The binder covered a face of the target, a bacterial response regulatory domain-containing protein, that ran from a loop and short helix across a strand to a second helix. Valine, leucine and tyrosine side chains made the middle of this surface largely nonpolar, while arginines, an aspartate and a lysine lay around them. All complexes described here were modeled, and every binding outcome was a prediction drawn from those models, with nothing measured.

Target sequence: MKEKILVVDDEEGIRFSFAELLKSEGYSVATADSLKNCRSIVDQENFDLIILDVGLGSENSIEAMDELKNRQPHCGIVVITGNPRVQGLVNARNRGAIDYLVKPVHRASLLYNVKKSLASQAKINQMR

Starting minibinder sequence: NVKDELIELLKEEKEEEVKEFIKENIDDIKEYASEHSDGEITKEEFIIFVVIMMGPYYDTEKILKKALLEVLKEQ

The binder had 75 residues, so every higher residue number below refers to the target. At the start, binder residues 35 to 38, at the end of helix 2 and in the following loop, met the target from Pro84 to Gln87. Binder helix 3 laid Ile48, Phe49, Ile52 and Met53 across the nonpolar middle. Farther along, Tyr57 rested against the target's Tyr112, and Glu61 formed a salt bridge with its Arg93.

The first mutant had leucine in place of both Ile26 and Ile48, threonine in place of Ile52 and arginine in place of Glu61. Its predicted affinity was higher than that of the starting design. Residue 48 moved from the target's Val90 and Arg93 to Leu89, Thr52 kept the contacts with Leu89 and Tyr100, and residue 26 stayed outside the interface. Arg61 exchanged the salt bridge to Arg93 for one to Asp99, although its charge now sat near the positive Arg93. No single mutation could be credited, and all four were carried forward as the current lead.

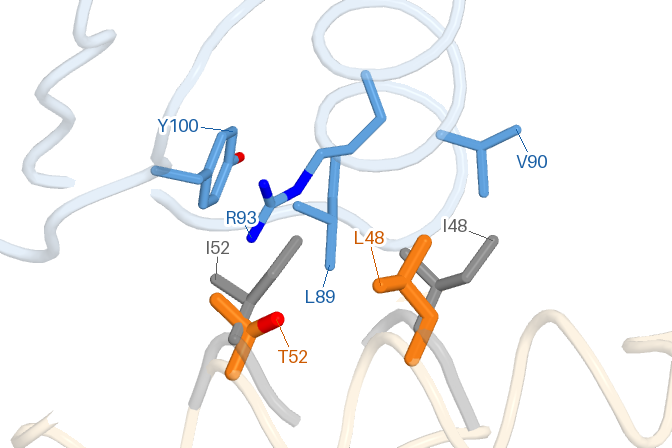
Threonine in place of Ile52 and leucine in place of Ile48, with old side chains gray, new ones orange, and target Leu89, Val90, Arg93 and Tyr100 blue. The close-ups each come from a single predicted structure, whose polar contacts are dashed; the discussion ignores those that don't recur across predictions.

With valine in place of Pro56 and methionine in place of Arg61, the binder came out behind the current lead in the prediction. Neither residue at 56 made lasting contact with the target. The uncharged Met61 only grazed Lys116, so losing the salt bridge to Asp99 was a plausible cost, though removing the proline might also have loosened its loop.

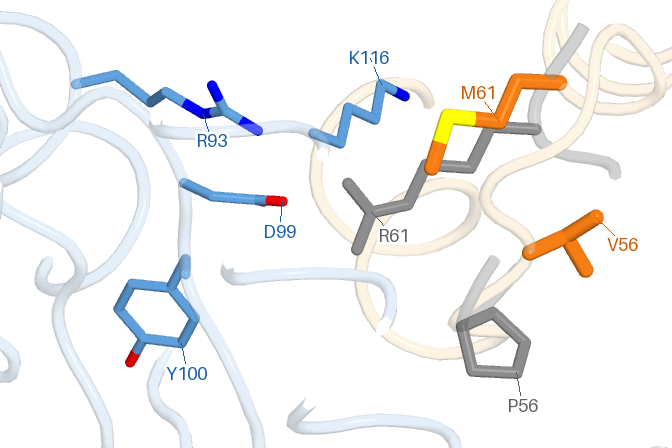
Valine in place of Pro56 and methionine in place of Arg61, with target Arg93, Asp99, Tyr100 and Lys116.

A mutant with lysine in place of Glu13 and aspartate in place of Tyr58 was expected to be a stronger binder. Tyr58 had leaned on the target's Tyr112, whereas Asp58 made a backbone hydrogen bond to it and a salt bridge with Lys116. That charge pairing seemed the likelier cause, since residue 13 did not engage the target and Asp59 lost its hydrogen bond to Tyr112. Both mutations joined the current lead.

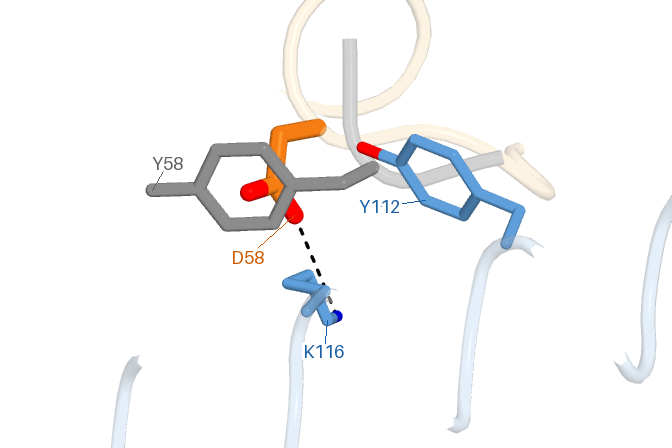
Aspartate in place of Tyr58, with target Tyr112 and Lys116.

Glutamate in place of Lys11, isoleucine in place of Thr52, alanine in place of Met53 and aspartate in place of Tyr57 together left predicted affinity about unchanged. Ile52 reached Tyr100, Glu11 brushed His106, and Arg61 gained a hydrogen bond to the Tyr100 backbone. Meanwhile the short Ala53 gave up most of methionine's packing, and Asp57 left Tyr112. Gains and losses may have canceled, and the mutant was not adopted.

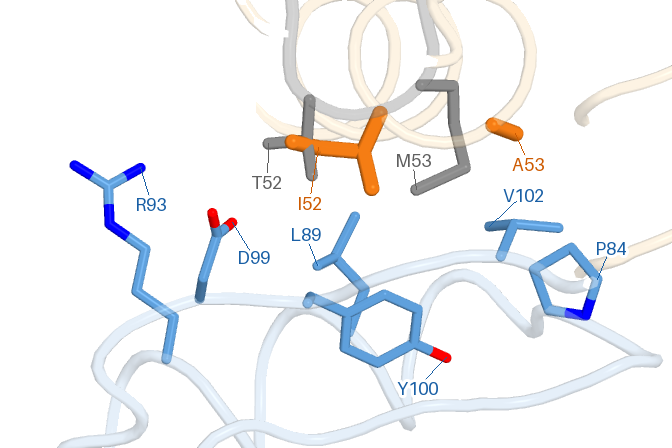
Isoleucine in place of Thr52 and alanine in place of Met53, with target Pro84, Leu89, Tyr100 and Val102.

Leucine in place of Ser34 came out about level with the current lead in the prediction. Neither side chain at this helix 2 position held any consistent contact with the target, and serine stayed.

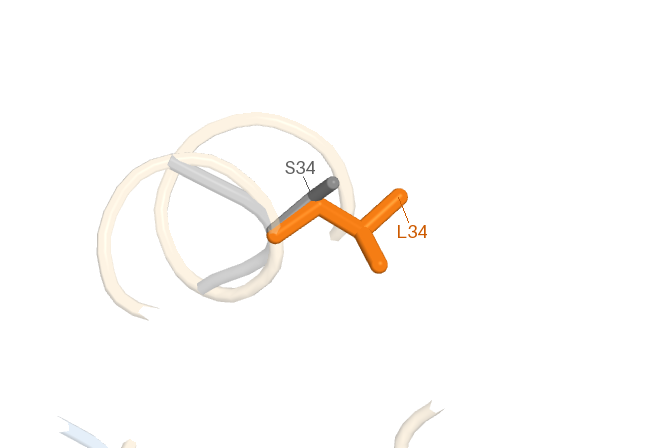
Leucine in place of Ser34, with no target residue near enough to draw.

With serine in place of Asp38, predicted affinity was much the same. The loop aspartate had made a salt bridge with Arg85 and a backbone hydrogen bond to Gln87, while serine only skimmed these target residues. The bridge apparently added little, perhaps because water competed for the charges. Asp38 was retained.

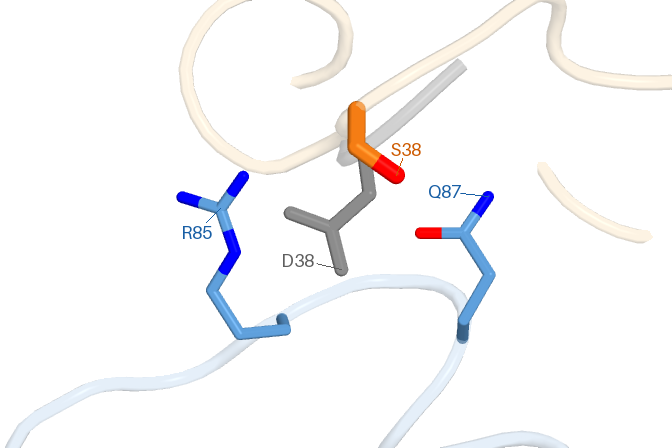
Serine in place of Asp38, with target Arg85 and Gln87.

Aspartate in place of His36, combined with isoleucine in place of Met53, came out far behind in the prediction. Ile53 kept methionine's partners. Asp36 gained a salt bridge with Arg85 but lost histidine's packing against Pro84 and its backbone pairing with Val86, while Glu35 and Ser37 lost backbone hydrogen bonds to Arg85. This suggested that a new charge pair could not replace the close backbone fit.

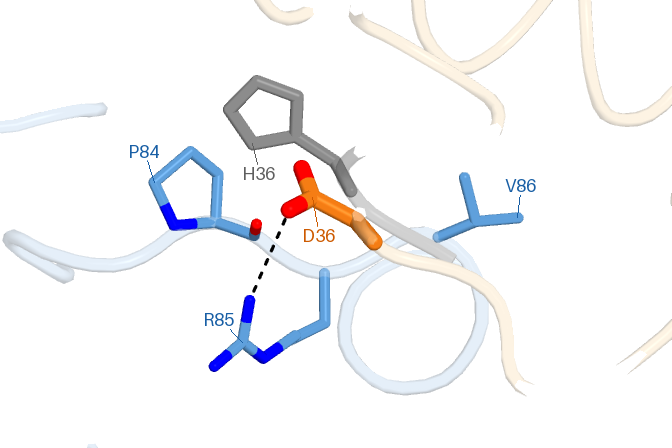
Aspartate in place of His36, with target Pro84, Arg85 and Val86.

The next mutant had valine in place of Leu9, isoleucine in place of Thr52, phenylalanine in place of Tyr57 and glutamate in place of Arg61. Predicted affinity was much lower. Residue 9 lay outside the interface, Ile52 added contact with Tyr100, and Phe57 scarcely reached Tyr112. Residue 61 switched its salt bridge from Asp99 to Lys116, and Asp58 lost its own bridge to that lysine, so the binder's acids may have competed for one partner.

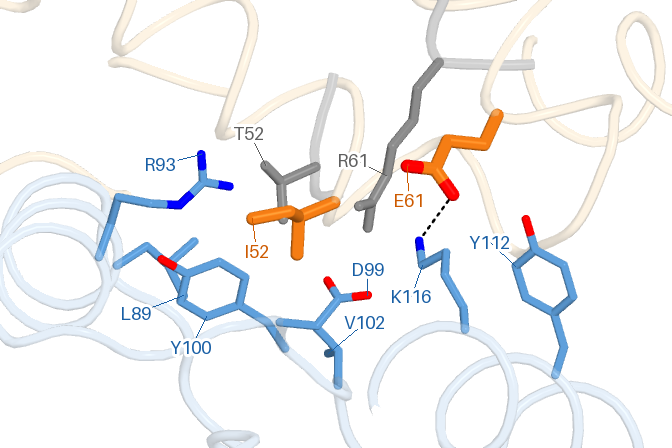
Isoleucine in place of Thr52 and glutamate in place of Arg61, with target Leu89, Arg93, Asp99, Tyr100 and Lys116.

With methionine in place of Glu45, tyrosine in place of Phe49, valine in place of Thr52 and phenylalanine in place of Tyr57, the design was expected to be a much weaker binder. Met45 spread onto Val86 and Gln87, and Val52 reached Tyr100. However, residue 49 lost Pro84 and Arg85, His36 also lost Pro84, and Phe57 loosened from Tyr112. A poorer fit at the target's loop was one possible cause.

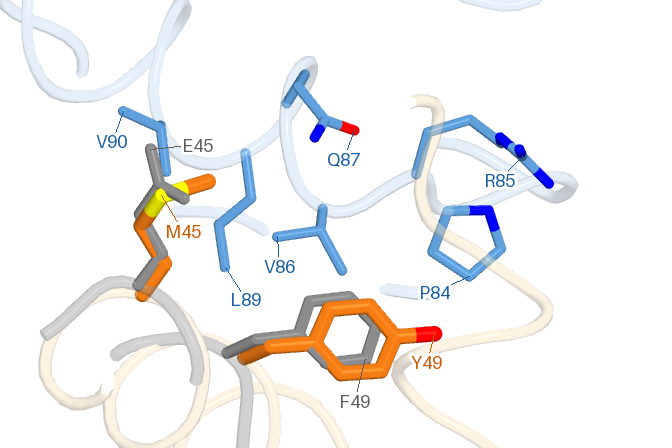
Tyrosine in place of Phe49 and methionine in place of Glu45, with target Pro84 to Gln87, Leu89 and Val90.

Tyrosine in place of Glu45, on its own, lowered predicted affinity sharply. The ring lay against Val90 as glutamate had. Elsewhere, Leu48 gained Arg93, while Asp58 lost its backbone hydrogen bond to Tyr112 and came near the negative Asp99. The contacts at position 45 did not explain so large a drop.

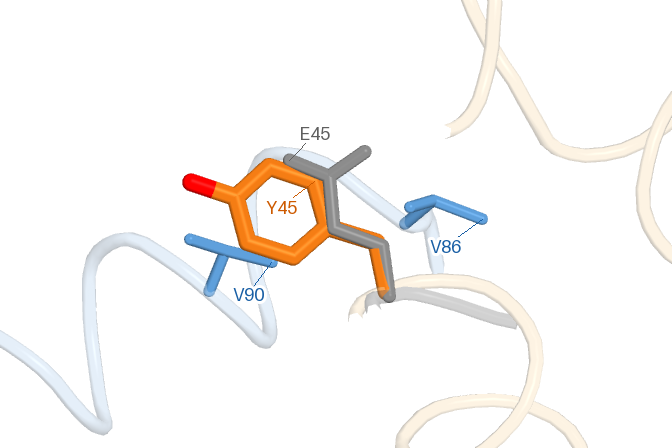
Tyrosine in place of Glu45, with target Val86 and Val90.

A mutant with just isoleucine in place of Thr52 and glutamate in place of Arg61 came out far behind in the prediction. Ile52 again reached Tyr100 and Glu61 paired with Lys116, but the Asp99 bridge disappeared, and His36, Phe49 and Tyr57 each lost some packing. Every mutant that removed Arg61 had fared worse, suggesting that Asp99 favored a positive partner, although that mutation was never isolated.

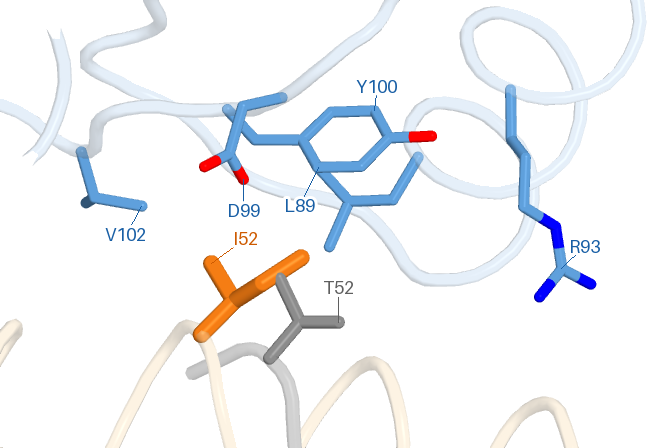
Isoleucine in place of Thr52, with target Leu89, Arg93, Asp99, Tyr100 and Val102.

Predicted affinity for the mutant with aspartate in place of Ser37 and glutamine in place of Met53 was much lower. Asp37 still touched Val86 but lacked serine's hydrogen bonds to Arg85 and Gln87. The polar Gln53 left Tyr100 and hardly met Pro84 or Val102. Either loss could have mattered, though alanine at 53 had earlier shed similar packing in a mutant that held level.

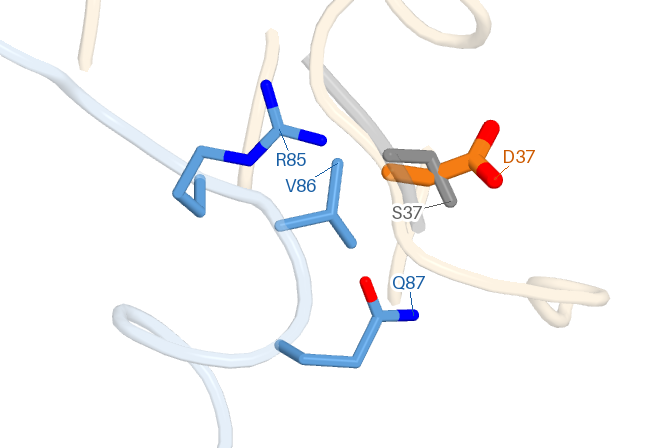
Aspartate in place of Ser37, with target Arg85, Val86 and Gln87.

Glutamate in place of Lys11, on its own, came out ahead in the prediction and became part of the current lead. Neither residue at this helix 1 position held a stable contact with the target, yet Pro56 now settled against Ser109 and Tyr112 and made a backbone hydrogen bond to Lys116. The effect seemed indirect, perhaps through longer-range attraction to the target's positive charges. It might also have masked a cost in the earlier mutant that contained it.

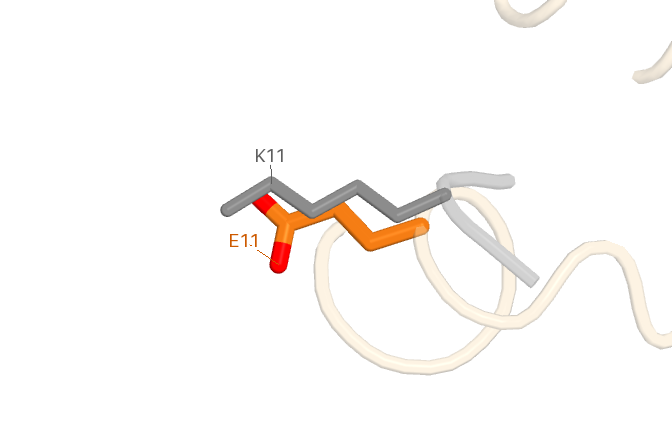
Glutamate in place of Lys11, with no target residue near enough to draw.

With valine in place of Thr52, the design was expected to be a much weaker binder than the current lead. Valine is about the size of threonine and kept Leu89 and Tyr100. However, Pro56 lost Tyr112 and Lys116, and Tyr57 lost a hydrogen bond to the Ser109 backbone. The threonine hydroxyl therefore appeared to matter, although its own contacts did not show why.

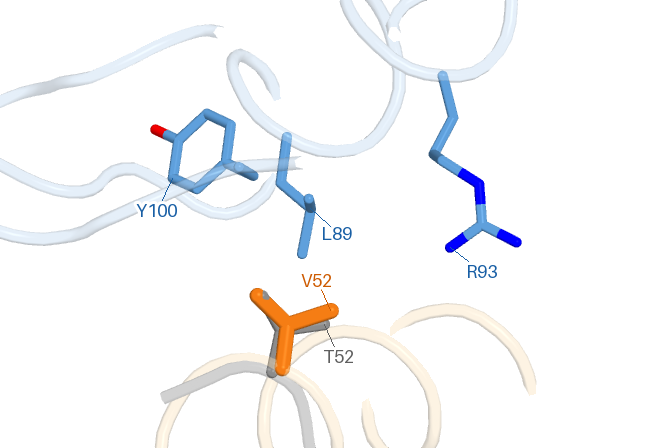
Valine in place of Thr52, with target Leu89, Arg93 and Tyr100.

Another mutant combined aspartate in place of Ser37, tyrosine in place of Phe49, glycine in place of Pro56 and phenylalanine in place of Tyr57. It came out far behind in the prediction, and the binder shifted on the target. Asp37 lost the backbone hydrogen bond to Arg85, Tyr49 lost Pro84 and Arg85, Gly56 disengaged, and Phe57 moved from Ser109 and Tyr112 to Lys116. Loosening both ends of the interface probably let the binder slide.

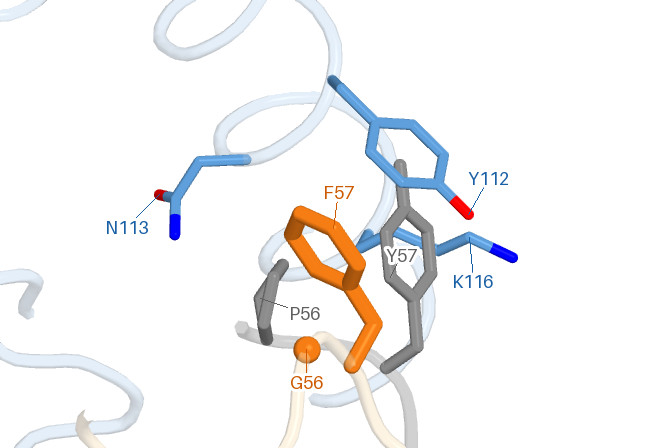
Phenylalanine in place of Tyr57 and glycine in place of Pro56, with target Tyr112, Asn113 and Lys116 and the old binder laid onto the new pose.

Aspartate in place of Thr52 gave a much lower predicted affinity. It kept Leu89 and formed a salt bridge with Arg93, but it left Tyr100 and sat close to Asp99, while Phe49 lost Pro84 and Arg85. Repulsion from Asp99 and the cost of holding a charge against nonpolar surface probably outweighed the bridge.

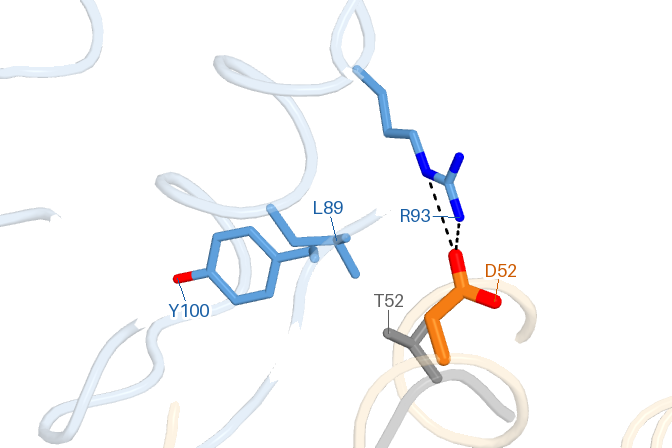
Aspartate in place of Thr52, with target Leu89, Arg93 and Tyr100.

The mutant with phenylalanine in place of both Glu45 and Leu48 was expected to be a far weaker binder. Phe45 stayed on Val90, and Phe48 added Val90 and Tyr100 to leucine's partners. Yet Thr52 lost Leu89, Met53 lost Tyr100, and Pro56 lost Tyr112. The rings may have gained their packing at the expense of neighboring residues.

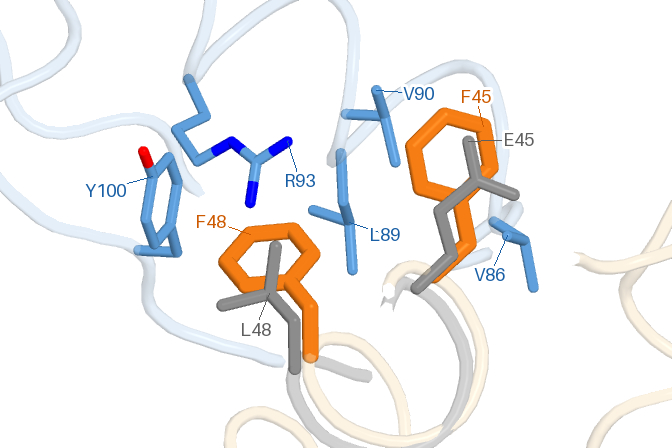
Phenylalanine in place of Leu48 and Glu45, with target Val86, Leu89, Val90, Arg93 and Tyr100.

Tryptophan in place of Ser37, asparagine in place of Asp38, glycine in place of Leu48 and serine in place of Pro56 together came out far behind in the prediction. The binder could not be placed reliably, so its new contacts were unknown. The old residues had touched the target from Arg85 through Leu89 to Lys116, and changing them together may have removed support across the whole face.

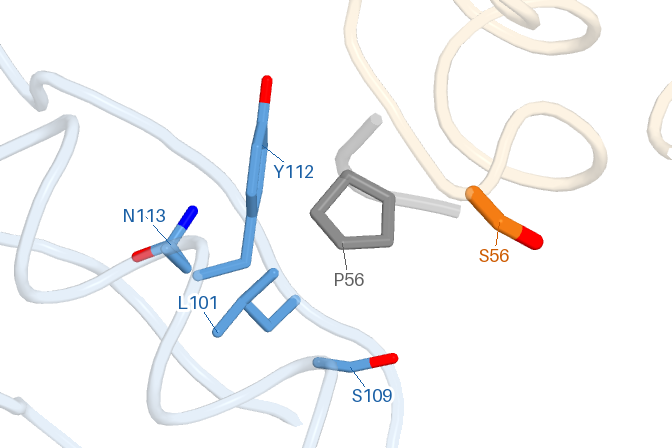
Serine in place of Pro56, with target Leu101, Ser109, Tyr112 and Asn113 and the mutant laid onto the earlier design's pose.

With tyrosine in place of Leu48, predicted affinity was about the same, and leucine stayed. Tyrosine met Leu89 and Arg93 as leucine had, though Asp58 lost a hydrogen bond to Tyr112. Position 48 could thus accept a ring, which hinted that position 45 had been the larger problem in the double phenylalanine mutant.

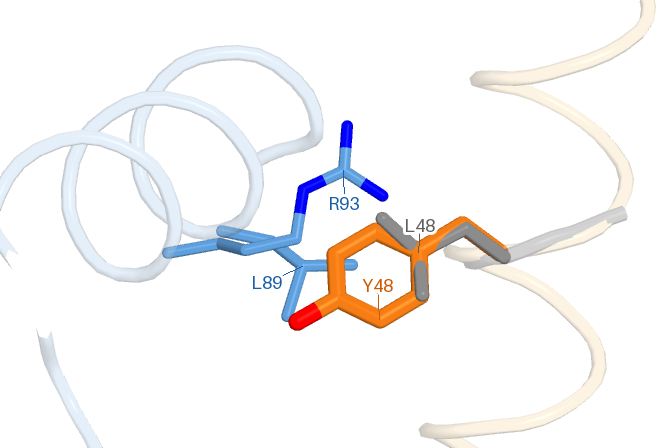
Tyrosine in place of Leu48, with target Leu89 and Arg93.

The best design overall was the current lead, which differed from the start by Glu11, Lys13, Leu26, Leu48, Thr52, Asp58 and Arg61. It was expected to be a much stronger binder than the starting design, and its interface was modeled with confidence.

Final sequence: NVKDELIELLEEKKEEEVKEFIKENLDDIKEYASEHSDGEITKEEFILFVVTMMGPYDDTRKILKKALLEVLKEQ

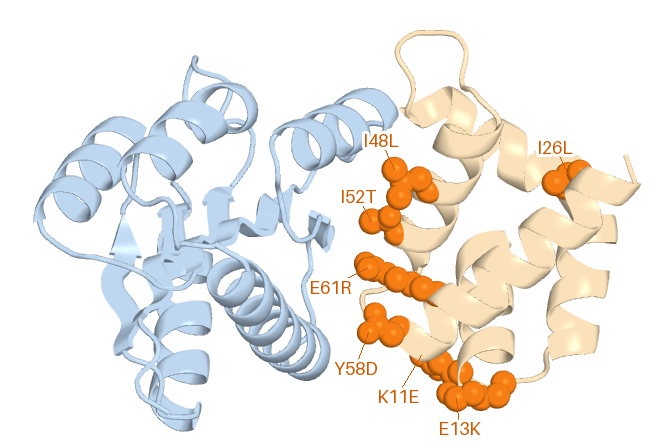
The whole final complex, with the target pale blue, the binder pale orange, and side chains that differ from the start as orange spheres.

The predictions favored a binder that held three neighboring parts of this target. At the target's Pro84 to Val86, they favored His36 and Ser37 with their backbone hydrogen bonds, while the Asp38 salt bridge was dispensable. Across the nonpolar middle, they favored leucine or tyrosine at 48, phenylalanine at 49 and the small, polar, uncharged threonine at 52, with less certain support for methionine at 53. At the far end, they favored Pro56 and Tyr57 against Ser109 and Tyr112, an acid at 58 facing Lys116, and arginine at 61 facing Asp99. Glutamate at 11 helped from outside the interface.

The clearest things to avoid, each tested alone, were valine or aspartate at 52 and tyrosine at 45. Aspartate at 36 or 37, tyrosine at 49, phenylalanine at 57 and replacement of Pro56 or Arg61 accompanied lower predicted affinity, but were tested only in combinations. Overall, the predictions favored keeping all three parts seated over adding a salt bridge or a larger side chain at any one of them.